# Nanobody Mutations on a RelE/ParE Family Toxin

Target, a type II toxin-antitoxin system RelE/ParE family toxin from a Chloroflexota bacterium (possibly one domain of it): MPEVVYYETARGHEPVAVYVERLGRSGDKRDVAAILDLIVELEDRGSALRMPDARIIDRNARIFELRPRSHRIAYAEHGGCYVLLHAWRKQSQHLDRRALATAQRRLADWRDRHGEER

Binder, a nanobody of 126 residues, as it stood at the start: QVQLQESGGGLVQAGGSLTLSCAVSGLTDSLRIMGWFRQAPGKEREFVAAILWYTGRTYYTDSVKGRFTISRDNAKNTVFLQMNSLKPEDTAVYYCAAGLSFRGRRYVRPEVYNYWGQGTQVTVSS

The predicted pose of the binder on its target:
Amino acid sequence: MPEVVYYETARGHEPVAVYVERLGRSGDKRDVAAILDLIVELEDRGSALRMPDARIIDRNARIFELRPRSHRIAYAEHGGCYVLLHAWRKQSQHLDRRALATAQRRLADWRDRHGEER
Amino acid sequence: QVQLQESGGGLVQAGGSLTLSCAVSGLTDSLRIMGWFRQAPGKEREFVAAILWYTGRTYYTDSVKGRFTISRDNAKNTVFLQMNSLKPEDTAVYYCAAGLSFRGRRYVRPEVYNYWGQGTQVTVSS
């Protein structure tokens, strides 16, 4: 089963980790717990995760999203890991195209900087 | 911006019990995981137990399952390690560790933890 890792920029910044850290500081304890629970479930179940907890959001790039409460976390598999690419708060029932574009750019960046994993 | 202080170590006979405490201060709302590690002379620091912040999920290395219990007092920001049925092999310096992010199954790796206590000695005599 793939392990979870956080996307990081070339400078070492981890936007998803920062997103979750901010929620804890703002007192959103239930939201943080829901996010952490789904990260556990992602590692335990992998591709068996489905609605309401996860869904595919880009079939070509094979990008998925976790759906903890009002939050969304885009992820993709690379090098035997689930890479957590981008986190955002749901704004509507429709797929957030800007969030998807961010996830797509970050996945490409990750793949460019991380060849085959050991 | 997080400080950890262990207490509760000491000398105990095999079969005995000890409770370790880790007092957590500072920006504790930034924490996502707390763990206990131990290091015996001449060995690498090894994972003992962890508790996932907010969720209450717990994890244990196999050699301590059923004997050790990690717990958290939410009101006091204190993490405990209850150690029962102690064995001479449990002799080590025990370290409390705190992580700013949950990294899944990598919680057994010391390098994913951002803050460390000074350690408390546990000595189990036969």

Every structure and every binding outcome below was computed by a structure prediction model; none was measured in an assay. Residues are numbered sequentially along each chain, so the nanobody numbers do not follow an antibody scheme.

The predicted site on the toxin combined a helical surface with a strand edge. Its helices offered apolar residues (V20, V32, A33, L36, I39, V40) interspersed with acidic ones (E21, D37, E41, E43). Beside them lay the strand residues E3, V4, V5 and Y6 and the loop residues M1, P2 and E14.

The nanobody met this surface with all three CDRs. In CDR1, R32 hydrogen-bonded to the toxin's backbone at V20 and E21. In CDR2, L52, Y54 and T55 lay against the helices, and R57 formed salt bridges with D37 and E41. In CDR3, F102 sat against L36, I39 and V40, while R103, R105, R106 and R109 faced toxin acids.

Each mutant below carried one new mutation and was compared with the reference, meaning the best design so far. A mutant that scored above the reference replaced it.

## R106Q

The CDR3 mutation R106Q was predicted to impair binding, by a plain margin, so the reference stayed as it was. R106 had formed a salt bridge with the toxin's E3. Q106 instead hydrogen-bonded through its side chain to the backbone of V4. Glutamine is polar but uncharged, so the likely cost was the charge pairing with E3. Some contacts of R32, Y54 and T55 with the helices also disappeared.

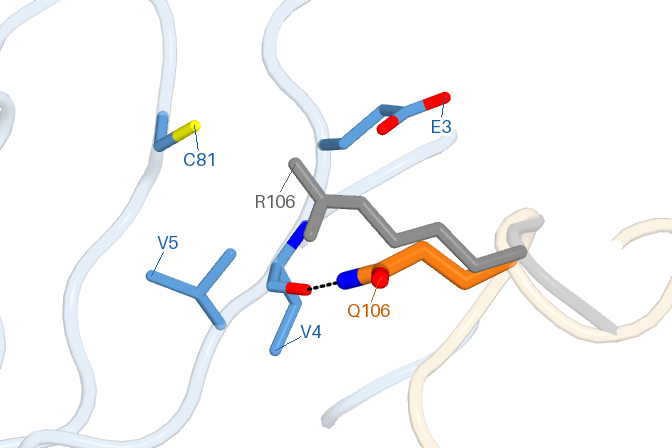
Close-up of R106Q near toxin residues E3, V4, V5 and C81, with the old side chain in gray, the new one in orange and the target's residues in blue. Here and below, any dashes link polar atoms that lie close in one sampled model; the text counts only contacts that most of the models share.

## R57I

In CDR2, R57I was computed to be strongly unfavorable, and the reference was kept. R57 had paired with D37 and E41 and rested against V40; I57 only grazed D37. An apolar side chain cannot answer two acids, which probably explains much of the loss. R105 gained a salt bridge with D44 in this model, but that evidently did not compensate.

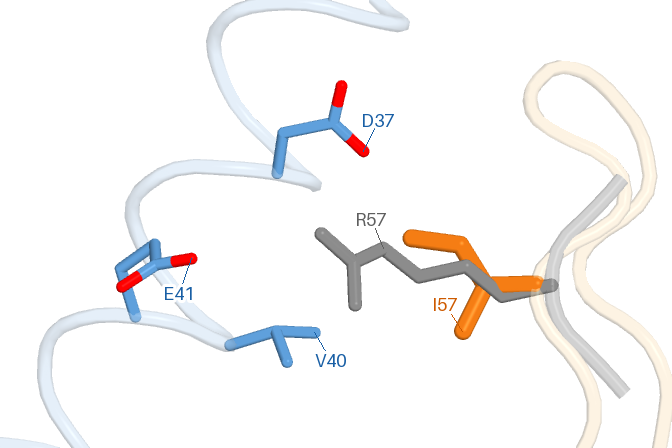
Close-up of R57I near toxin residues D37, V40 and E41.

## R109L

R109L, in CDR3, was expected to be a much weaker binder, and the reference did not change. R109 had formed a salt bridge with E3, the same acid that R106 engaged. For L109 the model gave no placement it could trust, so no new contacts can be read. Leucine carries no charge, and losing the pairing with E3 is a reasonable inference for the drop.

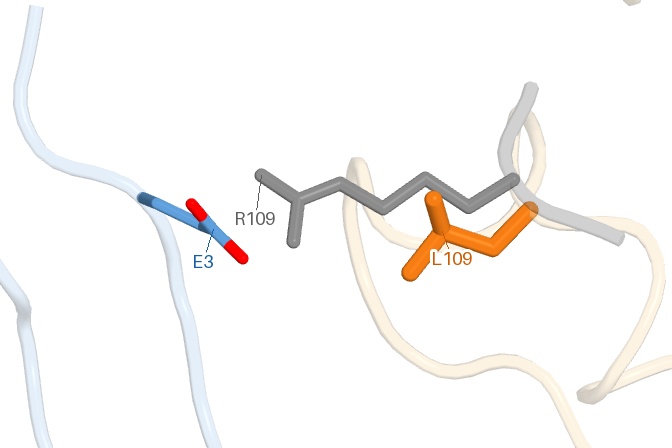
Close-up of R109L near toxin residue E3.

## F102M

F102M scored far below the reference, which was retained. F102, in CDR3, had rested on L36, I39 and V40, and its backbone had hydrogen-bonded to Y6. With M102 the model could not settle on a reliable arrangement. Methionine is also hydrophobic, so greasiness alone was apparently not enough here; the missing aromatic ring may be what mattered.

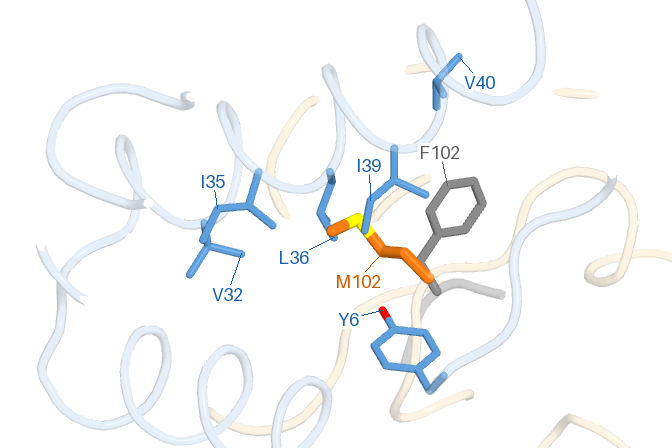
Close-up of F102M, the mutant laid onto the earlier design's pose, near toxin residues Y6, V32, I35, L36, I39 and V40.

## R109Y

A second mutation at position 109, R109Y, was likewise predicted to impair binding severely, leaving the reference in place. Y109 made no lasting contact with the toxin, and the salt bridge to E3 was gone. R32 also lost its contact with V20, and L52 and T55 lost theirs with L36. Tyrosine is large and can hydrogen-bond, but like leucine it has no positive charge to offer E3. That shared lack fits both results.

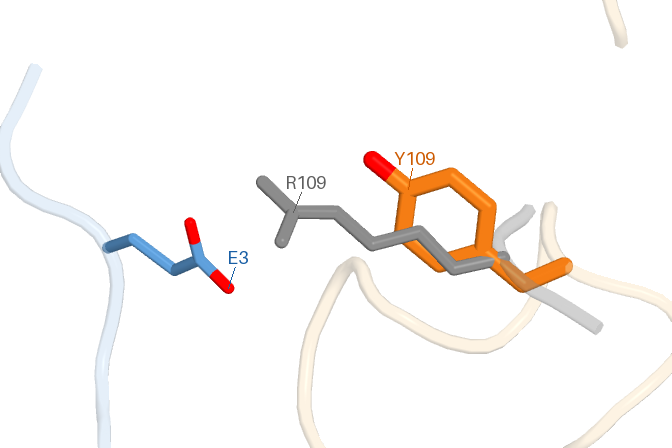
Close-up of R109Y near toxin residue E3.

## W53Y

W53Y, in CDR2, was predicted to improve binding, and the mutant became the new reference. The contacts do not explain why. W53 had only brushed L36, and Y53 did the same. Elsewhere the model even lost interactions: R32 no longer rested on V20 or V32, and R57 kept its salt bridge with D37 but not the one with E41. This gain is best recorded without a mechanism.

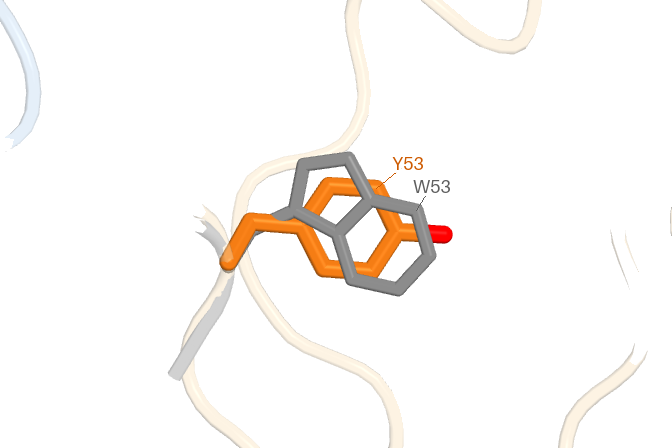
Close-up of W53Y, with no toxin residue close enough to be drawn.

## G104H

In CDR3, G104H was computed to be highly unfavorable, so the W53Y design remained the reference. G104 had made only slight contact with E43. Once histidine was there, the model no longer produced a dependable complex. Glycine has no side chain, and a plausible reading is that this part of the loop had little room for a bulky one.

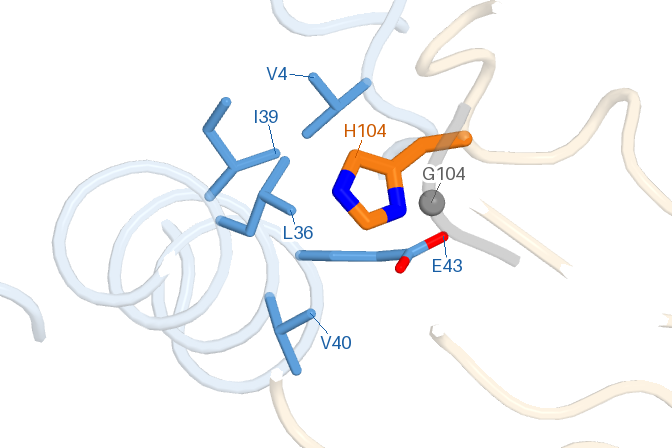
Close-up of G104H near toxin residues V4, L36, I39, V40 and E43.

## R32M

R32M, in CDR1, was expected to be a stronger binder than the reference and took its place. The side chain of R32 had hydrogen-bonded to the backbone of V20 and E21. M32 gave up those bonds and lay against V20 and V32 instead. Methionine is apolar and flexible, so it probably suited these two valines better than a charged arginine did.

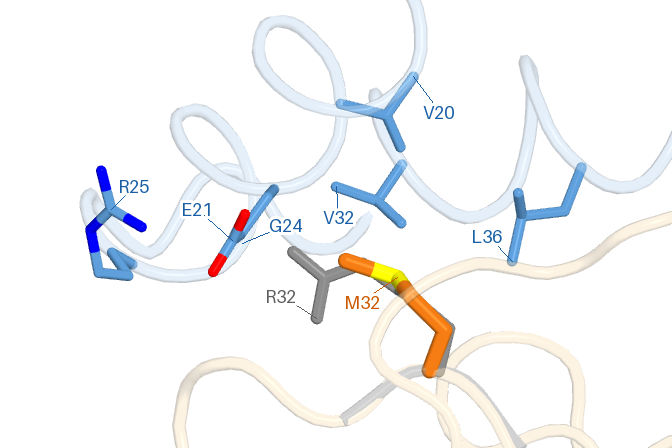
Close-up of R32M near toxin residues V20, E21, G24, R25, V32 and L36.

## F102L

Returning to position 102, F102L scored far below the reference, which was carried on unchanged. F102 still had its hydrophobic contacts with L36, I39 and V40 and its backbone hydrogen bond to Y6. L102, like M102, left the model without a trustworthy pose. Leucine is hydrophobic but not aromatic, which again suggests that the ring was important.

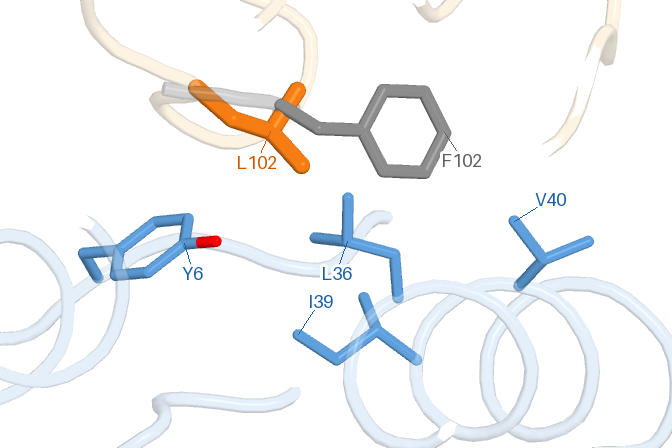
Close-up of F102L near toxin residues Y6, L36, I39 and V40.

## R105I

The CDR3 mutation R105I was predicted to impair binding greatly, and the reference held. R105's side chain had hydrogen-bonded to the backbone of M1, P2 and E43. I105 kept the hydrogen bond from its own backbone to E43, stayed against E43 and added contact with E3. What vanished was the side chain's polar reach. An isoleucine side chain can neither hydrogen-bond nor carry charge, a likely reason for the loss.

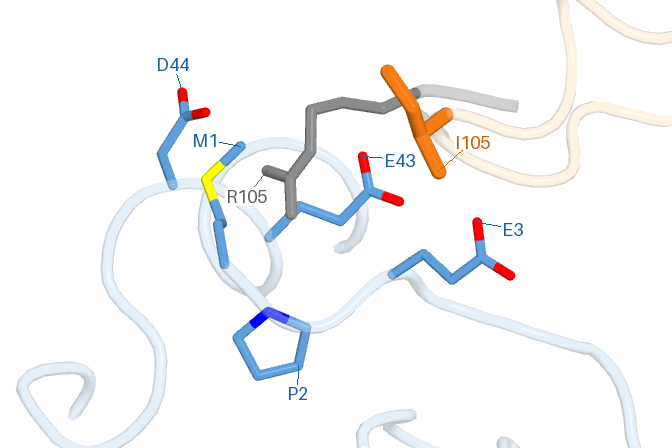
Close-up of R105I near toxin residues M1, P2, E3, E43 and D44.

## L52T

L52T, in CDR2, was computed to be unfavorable, though less drastically than R105I, and was not carried forward. L52 had rested on L36, whereas T52 found no stable partner on the toxin. Threonine is smaller and more polar, so it probably filled this hydrophobic spot poorly. A new contact between R106 and V5 did not make up the difference.

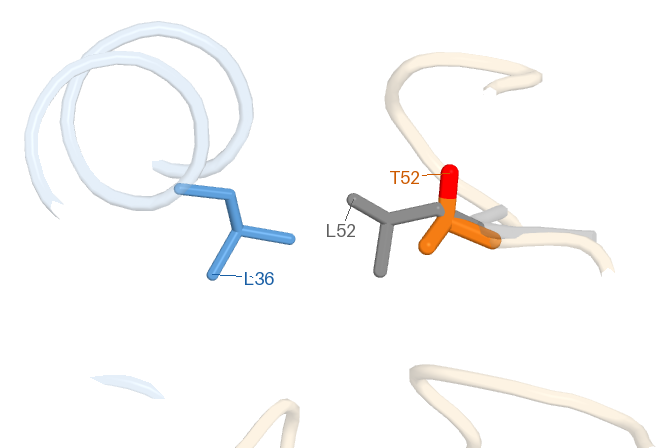
Close-up of L52T near toxin residue L36.

## D29S

For D29S, in CDR1, binding was predicted to be about the same, and the reference was left alone. D29 had skimmed G24 and R25 on the toxin, and S29 did no more. Removing the negative charge made no visible difference, perhaps because the contact was so slight to begin with.

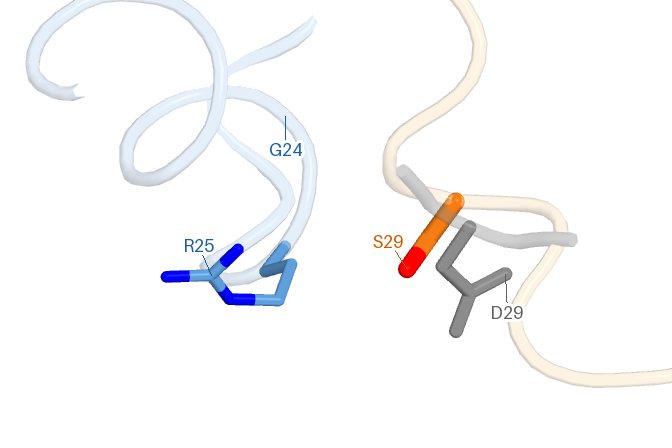
Close-up of D29S near toxin residues G24 and R25.

## F102P

F102P was expected to be a far weaker binder, and the reference remained. The starting contacts were again those of F102 with L36, I39, V40 and Y6, and again the model reached no convincing pose for the mutant. Proline lacks the aromatic ring, as methionine and leucine do. It is also rigid, so its result alone could not separate the two effects.

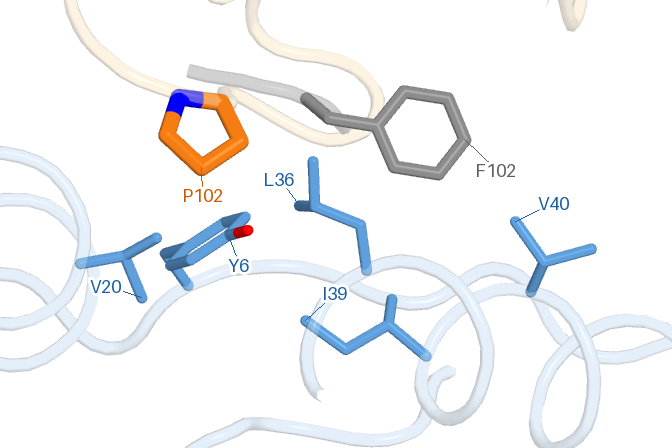
Close-up of F102P near toxin residues Y6, V20, L36, I39 and V40.

## S101V

S101V, next door in CDR3, was predicted to improve binding and became the reference. S101 had scarcely met A17, while V101 rested against both Y6 and A17. Valine is larger and more hydrophobic than serine, which probably let it use this mostly apolar corner.

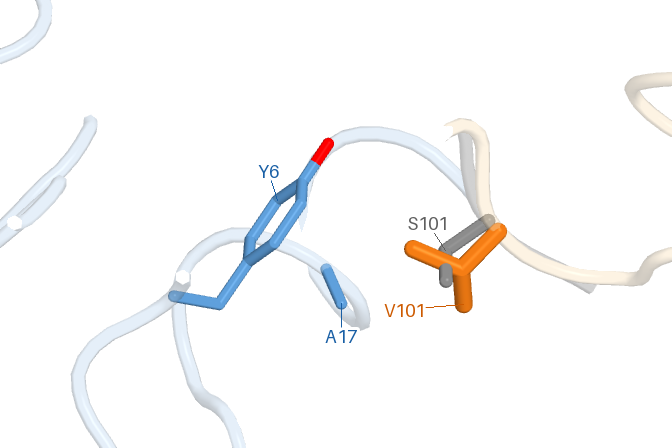
Close-up of S101V near toxin residues Y6 and A17.

## D29Y

D29Y scored level with the reference, which therefore stood. D29 had no lasting contact in this model, whereas Y29 settled against G24 and R25. At the same time, L52 and Y54 lost their contacts with L36. The new aromatic contact may have been offset by those losses, though the prediction does not prove it.

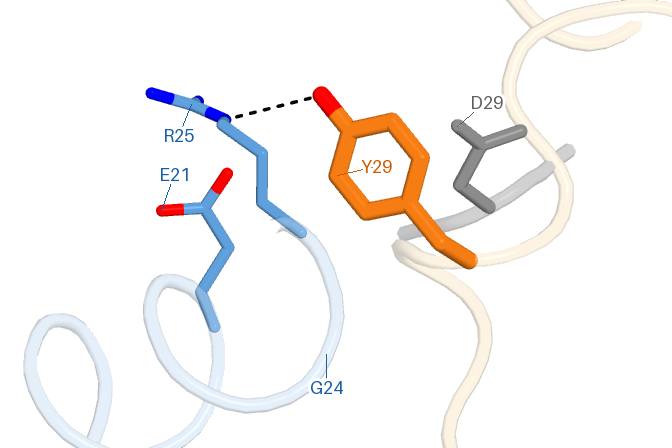
Close-up of D29Y near toxin residues E21, G24 and R25.

## The Final Design

The best design carried W53Y, R32M and S101V together, and was predicted to bind far better than the starting nanobody.

Final binder sequence: QVQLQESGGGLVQAGGSLTLSCAVSGLTDSLMIMGWFRQAPGKEREFVAAILYYTGRTYYTDSVKGRFTISRDNAKNTVFLQMNSLKPEDTAVYYCAAGLVFRGRRYVRPEVYNYWGQGTQVTVSS

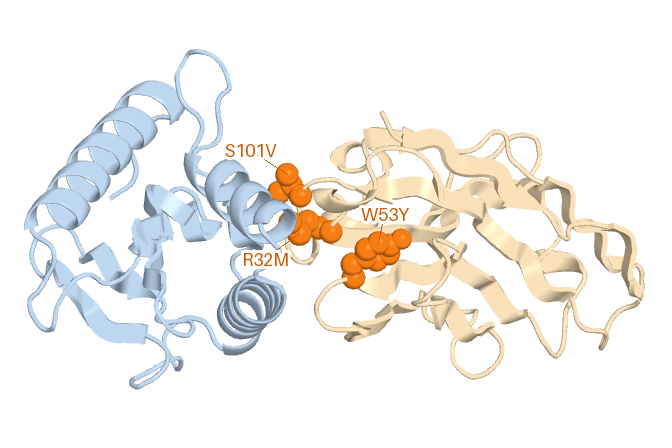
The whole final complex, with the target in pale blue, the binder in pale orange and the side chains that differ from the start as orange spheres.

## What This Target Wants from a Binder

The predictions favor an aromatic anchor at position 102, set against L36, I39 and V40. Methionine, leucine and proline all failed there by a wide margin. Around that anchor, apolar side chains were favored: leucine at 52 facing L36, methionine at 32 between V20 and V32, and valine at 101 against Y6 and A17.

The toxin's acids call for arginines. R106 and R109 both paired with E3, R57 with D37, and R105 bonded to the loop and helix backbone around P2 and E43. Each uncharged replacement tested was predicted to weaken binding. R103, which paired with E14, was never varied, nor were Y54 and T55, so their importance is only suggested by their contacts.

The predictions advise against neutral side chains at those tested arginines, and against histidine at G104, where other residues remain untested. Position 29 tolerated serine and tyrosine without gain. Tyrosine was favored over tryptophan at 53, for reasons the contacts leave open.